Engineer: How does a small helical binder cover an oily patch that has both acidic and basic side chains around it? That is the problem at this site on a co-chaperone DjlA N-terminal domain-containing protein from Roseobacteraceae.

The target sequence is: MGRNLRFWLASPFAAPFDPGDAPLALGALLLRASRTDHAGLFAEPATFEAVLALCYDLTAREASEMREACERVEAVAPDCASFAEILQRAVGLSDRQRFALSLHQVLLAVGPSQNPQLEALSKLFLGAHSATNPAPLRAG

The starting minibinder is: MSKKEEKKEEKERLERRFIQFMYGYLRLVEFIRRGESGEEAPRMARLYARILRRIIRRARRRFGEEELPEFLARVYRMFFL

Predicted structure:
Amino acid sequence: MGRNLRFWLASPFAAPFDPGDAPLALGALLLRASRTDHAGLFAEPATFEAVLALCYDLTAREASEMREACERVEAVAPDCASFAEILQRAVGLSDRQRFALSLHQVLLAVGPSQNPQLEALSKLFLGAHSATNPAPLRAG
Amino acid sequence: MSKKEEKKEEKERLERRFIQFMYGYLRLVEFIRRGESGEEAPRMARLYARILRRIIRRARRRFGEEELPEFLARVYRMFFL
């Protein structure tokens, strides 16, 4: 279990974060947020999968399999705020920005105005970089 | 804005995605070889392998056979150097 993401989350930073786990980690954080502070964010599982598919250029089947893996990670993740702080330290800013942009694009495409929710979700992934000197999510 | 810039950006996006999943795939394979895996590592390795094969096929389709060696060389340099 040495480099399993679920194991790594039990003692974060006791070993180096594996960059190959970034899709699973960021997806799991989004799931946790959608099940807690942003309940109802994904009325359909397909909307969450669309974020993964857009961000990582996945087919529907690949996104569904990735979602299932994200669910297994989310099940052992710490609370949403702690999880976000851990990932803001562990995952590179470029990866976090692309994920947040993909999330923004998908949510804008599916529905009603979510200005405060989208802002809060962006901050969840981008952290202090967004809070102190926010950059436009659209252009990068 | 230009068509040339858009194609370059698409190529770079595919390169980043290939590196992302190739790094993860190689680490998963090594984990499996050491005999420390449960069901999760092989399942993820198969998923990542499928994604990687599809990226290569897409690169060939989008950029042609002539540019595929350059794509692979760039990915190799980004990953191993």
């Amino acid at each position: 279990m040495g480099r399993n993401l679920r194991f790594w989350l039990a003692s974060p930073f006791a070993a180096p974060f594996d960059p190959g786990d970034a899709p699973l980690a960021l997806g799991a954080l989004l799931l946790r947020a959608s099940r807690t502070d942003h309940a109802g964010l994904f009325a359909e599982p397909a909307t969450f999968e669309a974020v993964l598919a857009l961000c990582y250029d996945l087919t529907a089947r690949e996104a569904s399999e990735m979602r299932e893996a994200c669910e297994r990670v989310e099940a052992v993740a710490p609370d949403c705020a702690s999880f976000a702080e851990i990932l803001q330290r562990a995952v590179g800013l470029s990866d976090r920005q692309r994920f947040a942009l993909s999330l923004h694009q998908v949510l804008l495409a599916v529905g009603p105005s979510q200005n405060p929710q989208l802002e809060a979700l962006s901050k969840l992934f981008l952290g202090a970089h967004s809070a102190t000197n926010p950059a436009p999510l659209r252009a990068g | 804005m230009s068509k040339k810039e858009e194609k370059k950006e698409e190529k770079e996006r595919l390169e980043r995605r290939f590196i992302q999943f190739m790094y993860g795939y190689l680490r998963l394979v090594e984990f499996i070889r050491r005999g420390e895996s449960g069901e999760e590592a092989p399942r993820m390795a198969r998923l990542y392998a499928r994604i990687l094969r599809r990226i290569i096929r897409r690169a060939r389709r989008r950029f042609g056979e002539e540019e595929l060696p350059e794509f692979l060389a760039r990915v190799y340099r980004m990953f191993f150097l």

Analyst: Every structure here is predicted, and every effect reflects a computed score for the interface rather than a measurement. The binder presents its first two helices to the target, where Pro23, Tyr56, Leu58 and Met66 offer nonpolar surface. Nearby are the target's acidic Asp57, Glu62 and Glu65 and its basic Arg61, Arg72 and Arg98. Each mutant is compared with the parent, meaning the best design so far.

Engineer: What happens with R43D and L47H together, in the binder's second helix?

Analyst: Arg43 sits near the like charge of target Arg72, while Leu47 rests against target Glu62, Glu65 and Met66. Computed binding goes down sharply, and the mutant has no reliable placement on the target. Losing leucine's nonpolar cover over Met66 may contribute, but the two swaps cannot be separated.

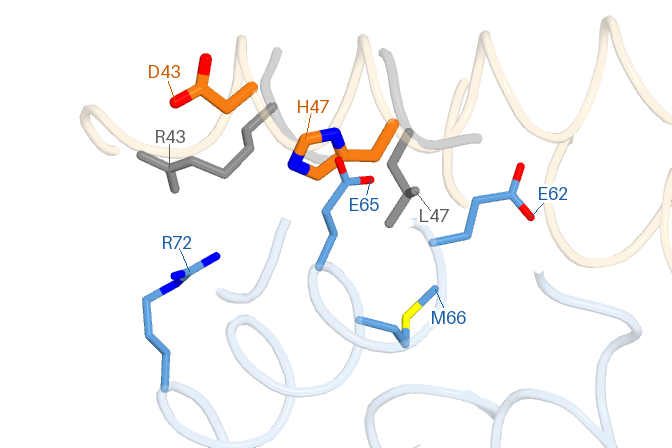
L47H and R43D are shown with old side chains in gray, new ones in orange, and target Glu62, Glu65, Met66 and Arg72 in blue. Throughout, dashed lines are the polar contacts of just the one model drawn; the description keeps to bonds found in a majority of the models.

Engineer: And Y48K on its own?

Analyst: The binder's Tyr48 makes a hydrogen bond to the backbone of target Gly20. The mutant is far inferior by the score, with no dependable binding arrangement. Lysine probably brings a charge into a space better suited to a large neutral ring.

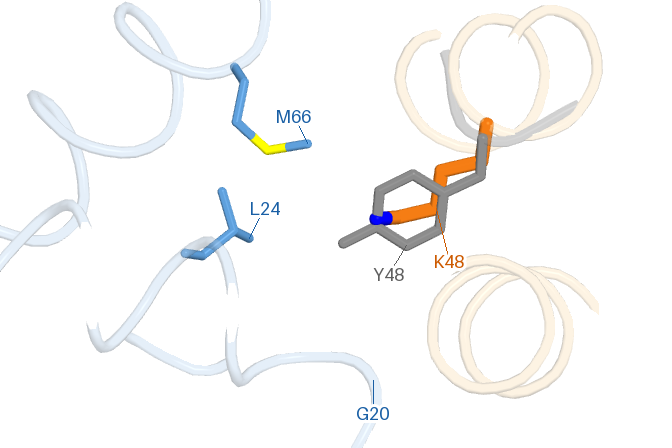
Y48K is laid onto the parent's pose beside target Gly20, Leu24 and Met66.

Engineer: How does Y23L with R50W compare?

Analyst: Tyr23 lies against target Pro19, and Arg50 forms a salt bridge with target Glu65 while sitting close to target Arg61. The predicted effect is negative. Leu23 only grazes target Asp18 and Pro19, and Trp50 leans on Arg61. Binder Gln20 gains a hydrogen bond to target Asp95, and binder Arg43 gains salt bridges to target Glu65 and Glu68. Weaker packing on the proline could outweigh those gains, though the bulky tryptophan might also be responsible.

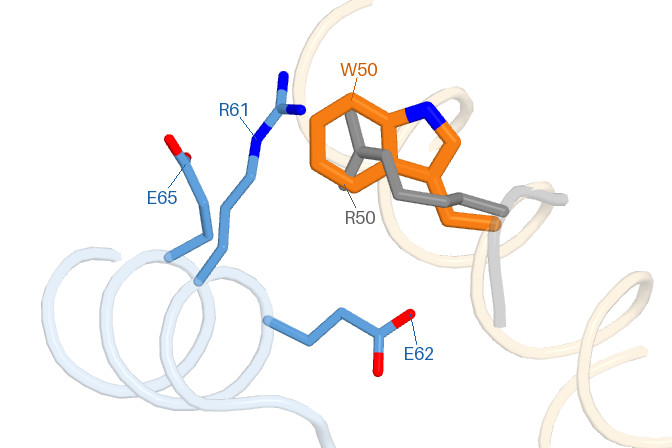
R50W appears with target Arg61, Glu62 and Glu65.

Engineer: What about F21D, in the first helix?

Analyst: Phe21 nestles among target Pro23, Tyr56, Leu58 and Met66. The modelled interface deteriorates severely, leaving no trustworthy pose. Aspartate removes the ring and would put a carboxylate against nonpolar groups, where shedding its water is likely to be costly.

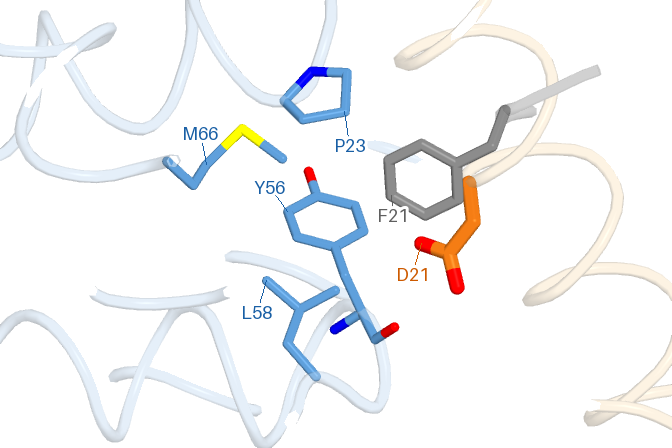
F21D is overlaid on the parent's pose among target Pro23, Tyr56, Leu58 and Met66.

Engineer: Suppose the swaps are R17K and E36V.

Analyst: Arg17, in the first helix, touches target Tyr56, forms a salt bridge with target Asp57 and donates a hydrogen bond to the backbone of target Cys55. Glu36, in a binder loop, just brushes target Met1. The predicted effect is strongly negative, and the binder's position becomes uncertain. Keeping a positive charge at position 17 is not enough in this pair, although the loop swap could be the cause.

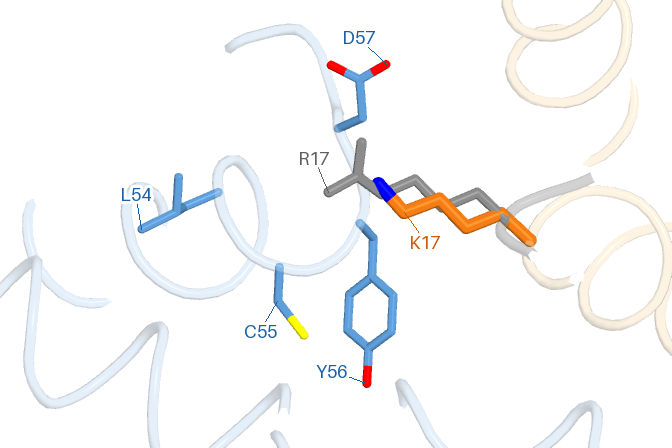
R17K is shown near target Leu54, Cys55, Tyr56 and Asp57.

Engineer: What does E40Y do?

Analyst: Glu40, in the second helix, lies against target Arg72 and forms a salt bridge with it. Computed binding goes down. Tyr40 contacts both Ala69 and Arg72 on the target, but that packing apparently does not repay the lost charge pairing.

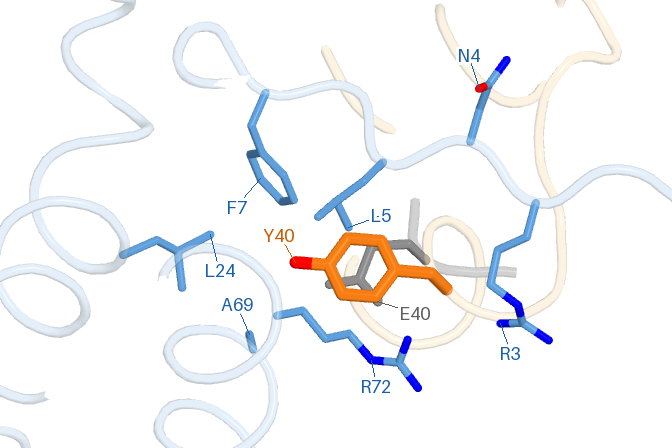
E40Y is surrounded by target residues including Arg3, Leu24, Ala69 and Arg72.

Engineer: How do R43I and L47Y fare as a pair?

Analyst: The parent still has Arg43 near target Arg72 and Leu47 across target Glu62, Glu65 and Met66. This mutant is inferior by the score and docks differently. Ile43 makes no lasting contact, and Tyr47 keeps only Glu62. The ring may fit leucine's space poorly, but the shift cannot be assigned to either swap alone.

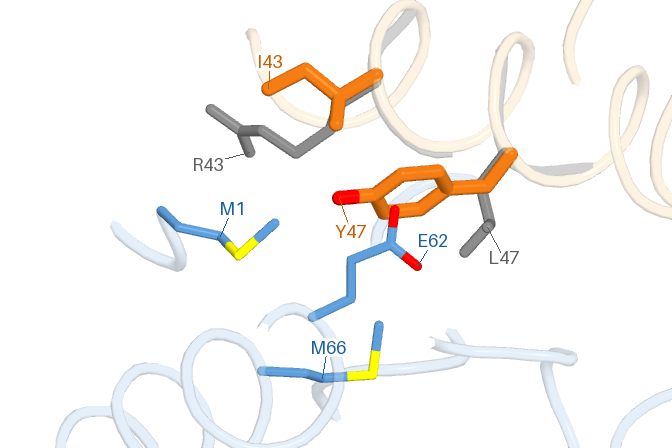
L47Y and R43I are shown with the parent laid onto the new pose, beside target Met1, Glu62 and Met66.

Engineer: And R17H with L28A, both in the first helix?

Analyst: Arg17 engages target Cys55, Tyr56 and Asp57, whereas Leu28 has no consistent partner on the target. The modelled interface improves, so this mutant becomes the parent. His17 keeps only the packing against Tyr56, and Ala28 lightly touches target Met1.

Elsewhere, binder Arg16 trades its closeness to target Arg98 for a salt bridge with target Asp95, binder Arg13 settles against Arg98, and binder Tyr48 loses its hydrogen bond to target Gly20. The benefit may come from this wider rearrangement, and neither swap can claim it alone.

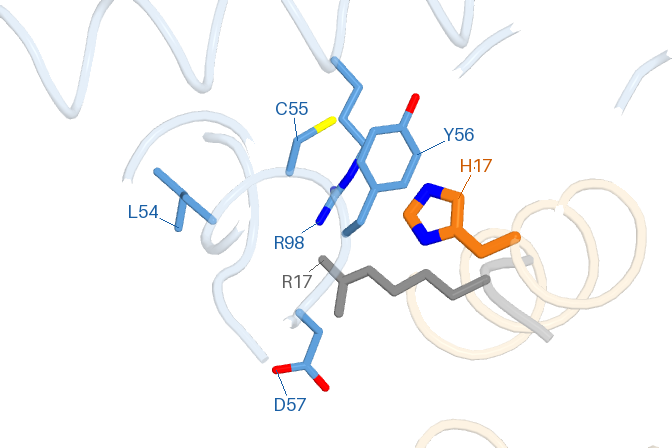
R17H appears with target Cys55, Tyr56, Asp57 and Arg98.

Engineer: From that parent, what follows from R27P and R58Q?

Analyst: Arg27, in the first helix, now touches target Met1 and forms salt bridges with target Asp18 and Asp21. Arg58, in the second, pairs with target Asp57. Computed binding drops steeply, and no convincing complex emerges. Both swaps remove charge partners for target aspartates, and proline probably also disrupts the helix because it lacks a backbone amide hydrogen.

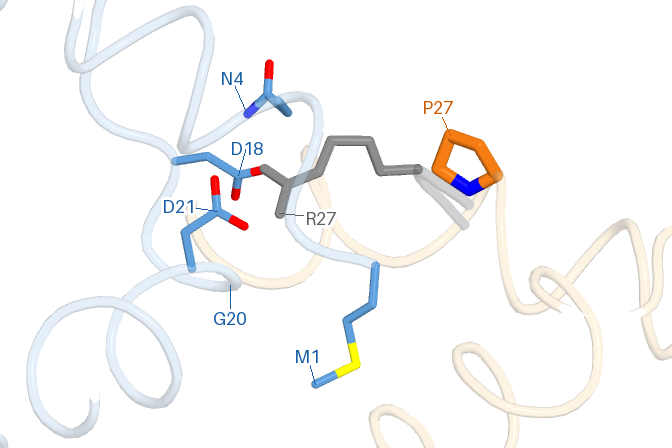
R27P is shown beside target Met1, Asn4, Asp18, Gly20 and Asp21.

Engineer: What about R13E combined with L47H?

Analyst: Arg13, in the first helix, lies against target Arg98 despite their like charges, and Leu47 covers target Glu62, Glu65 and Met66. By the score, the mutant is far inferior. Glu13 finds no steady partner, so the opposite charge does not produce a salt bridge. His47 retains leucine's neighbours and adds a hydrogen bond to Glu65. Meanwhile, binder Arg27 loses its bridge to target Asp21, and binder Arg58 its packing on target Asp57. The new hydrogen bond seems too little to offset these losses.

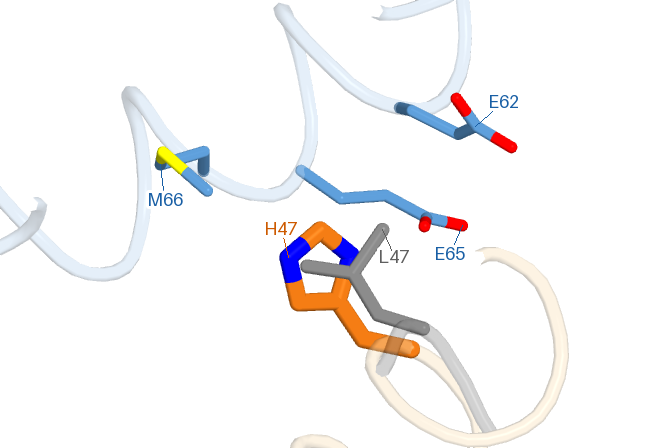
L47H is drawn against target Glu62, Glu65 and Met66.

Engineer: How does the single swap Y48M behave?

Analyst: In this parent, Tyr48 only skims target Met1 and Leu24. The modelled interface deteriorates. Met48 makes just a glancing contact with target Met66, so the contacts explain little. Since lysine and methionine both do worse here, the rigid ring may fill space or brace the binder in a way flexible chains cannot.

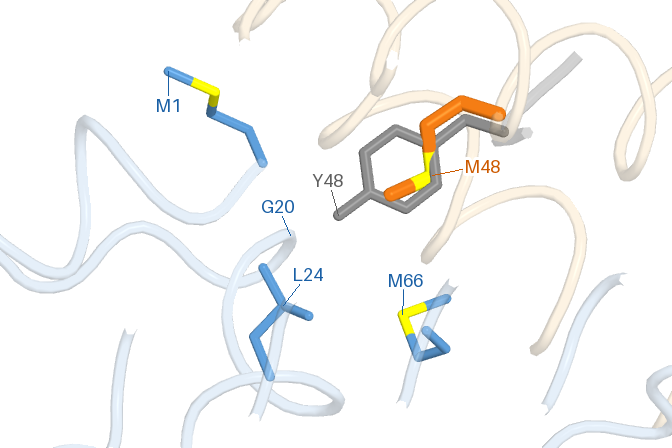
Y48M appears among target Met1, Gly20, Leu24 and Met66.

Engineer: And R50S?

Analyst: Arg50 still pairs with target Glu65 close to the positive charge of target Arg61. Computed binding goes up, and the swap is carried forward. Ser50 touches target Glu62 and makes a hydrogen bond to it. A small neutral donor plausibly relieves the repulsion while keeping a polar link. Tryptophan also removes the charge, but it is much larger and comes paired with Y23L, so that mutant is no clean comparison.

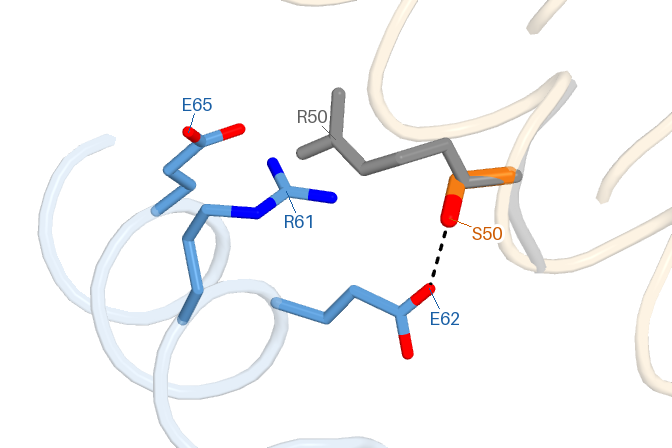
R50S is shown with target Arg61, Glu62 and Glu65.

Engineer: What is the effect of G24Y with R34L?

Analyst: Both are in the binder's first helix, where Gly24 scarcely meets target Gly20 and Arg34 has no regular target contact. The predicted effect is heavily negative, with no credible docking. Tyrosine may be too large for the gap that glycine leaves, though a contribution from Leu34 cannot be excluded.

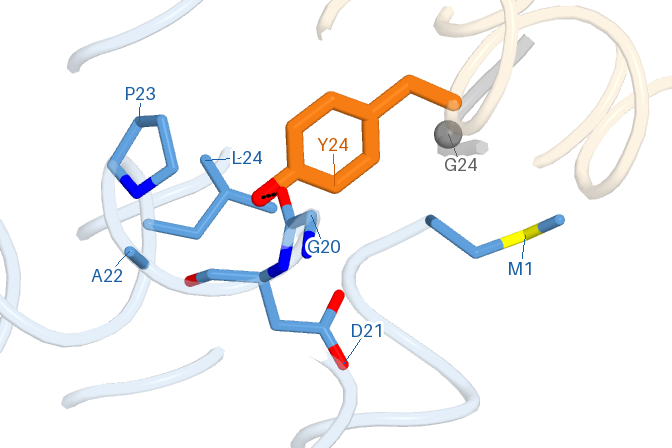
G24Y is shown beside target Met1 and the stretch from Gly20 to Leu24.

Engineer: How about F21W?

Analyst: Phe21 in this parent sits against target Pro23, Tyr56 and Met66. Computed binding goes down a long way. Trp21 touches the same residues, but contacts change elsewhere. Binder Glu40 gains target Gly2 and Arg3, and binder Met44 gains target Leu24, while binder Arg13 leaves target Arg98 and binder Arg16 loses its bridge to target Asp95. The larger ring may nudge the helices out of place. Together with F21D, this suggests that both size and nonpolar character matter here.

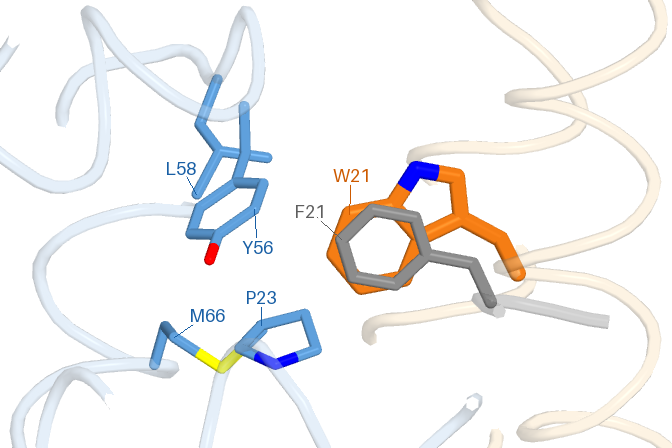
F21W appears among target Pro23, Tyr56, Leu58 and Met66.

Engineer: What does P69R do in the binder's third helix?

Analyst: Pro69 has no persistent contact with the target. The mutant is superior by the score and becomes the parent. Arg69 has no such contact either, although binder Arg16 now touches target Ser94 and binder Gln20 lets go of target Pro23. These contacts do not explain the gain. Replacing proline may steady the third helix and so support the other two.

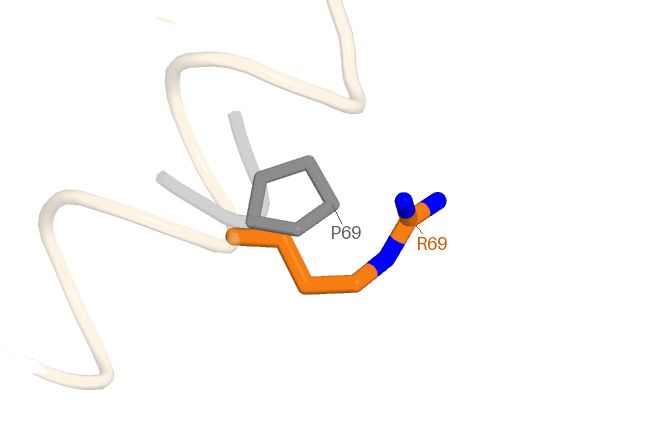
P69R is shown with no target residue close enough to be drawn.

Engineer: And E36W together with L47H?

Analyst: The binder's loop residue Glu36 now forms a salt bridge with target Arg3, and Leu47 remains on target Glu62, Glu65 and Met66. The predicted effect is negative. Trp36 has no stable partner, while His47 again keeps those neighbours and hydrogen bonds to Glu65. Binder Arg16 leaves target Ser94 and replaces binder Arg13 against target Arg98, and binder Gln20 regains target Pro23. The lost salt bridge, the more polar residue at 47, or both could be responsible.

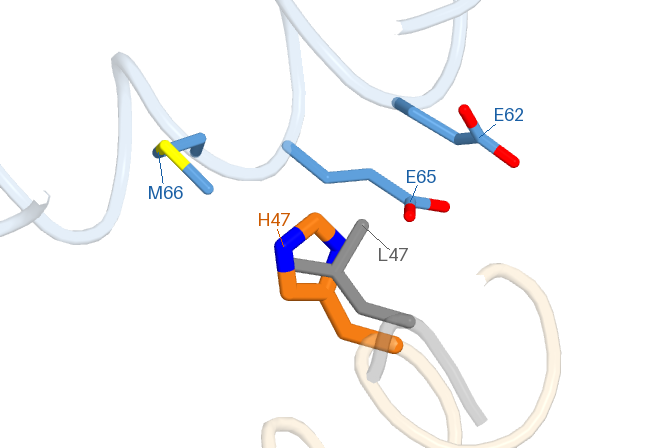
L47H is seen next to target Glu62, Glu65 and Met66.

Engineer: What happens with L47F and R54L?

Analyst: Leu47 has the same neighbours, and Arg54, further along the second helix, touches target Asp57 and forms a salt bridge with target Glu62. The modelled interface deteriorates greatly, and the binder cannot be placed with confidence. Leucine cannot pair with those acids, and phenylalanine may crowd position 47, but their shares are unknown.

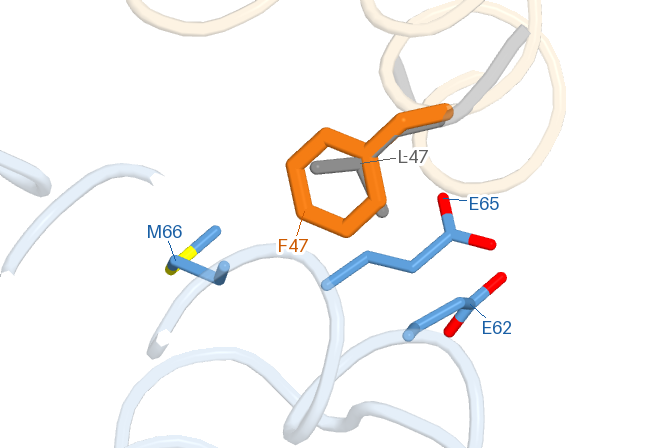
L47F is laid onto the parent's pose beside target Glu62, Glu65 and Met66.

Engineer: Which design ranks highest overall?

Analyst: The one carrying R17H, L28A, R50S and P69R. It is far superior to the start by the score, and its interface is predicted with confidence.

Its sequence is: MSKKEEKKEEKERLERHFIQFMYGYLRAVEFIRRGESGEEAPRMARLYASILRRIIRRARRRFGEEELREFLARVYRMFFL

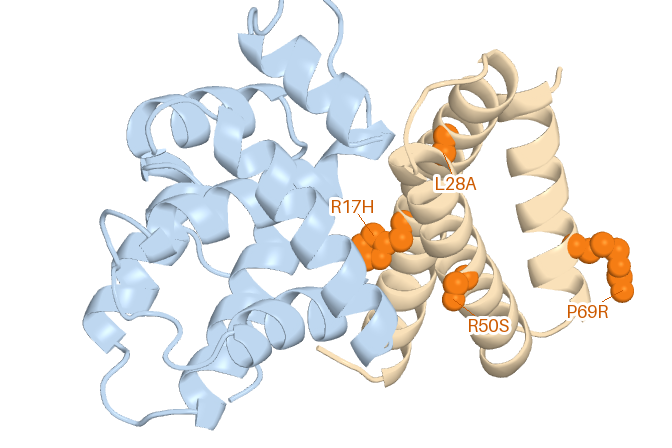
The whole final complex shows the target in pale blue, the binder in pale orange, and side chains that differ from the start as orange spheres.

Engineer: So what does this target want from a binder?

Analyst: The predictions favor a closely sized nonpolar centre, with binder Phe21 on target Pro23, Tyr56 and Met66, and with Leu47 and Tyr48 on the binder's second helix. Single swaps support phenylalanine and tyrosine. Every mutant replacing Leu47 ranks lower, but each carries a second swap.

Around that centre, they favor complementary charges. Binder Arg27 meets target Asp18 and Asp21, binder Arg54 and Arg58 meet target Glu62 and Asp57, and binder Arg16 meets target Asp95. Binder Glu40 answers target Arg6 and Arg72, and binder Glu36 answers target Arg3. Of these, only Glu40 is tested alone. They also favor a small polar serine at binder position 50, arginine over proline at 69, and His17 with Ala28 as a pair.

The predictions argue against a charge or a larger ring at binder position 21, flexible replacements at 48, and loss of the acid at 40. With less certainty, they also argue against bulk at 24, proline at 27, and histidine or larger rings at 47.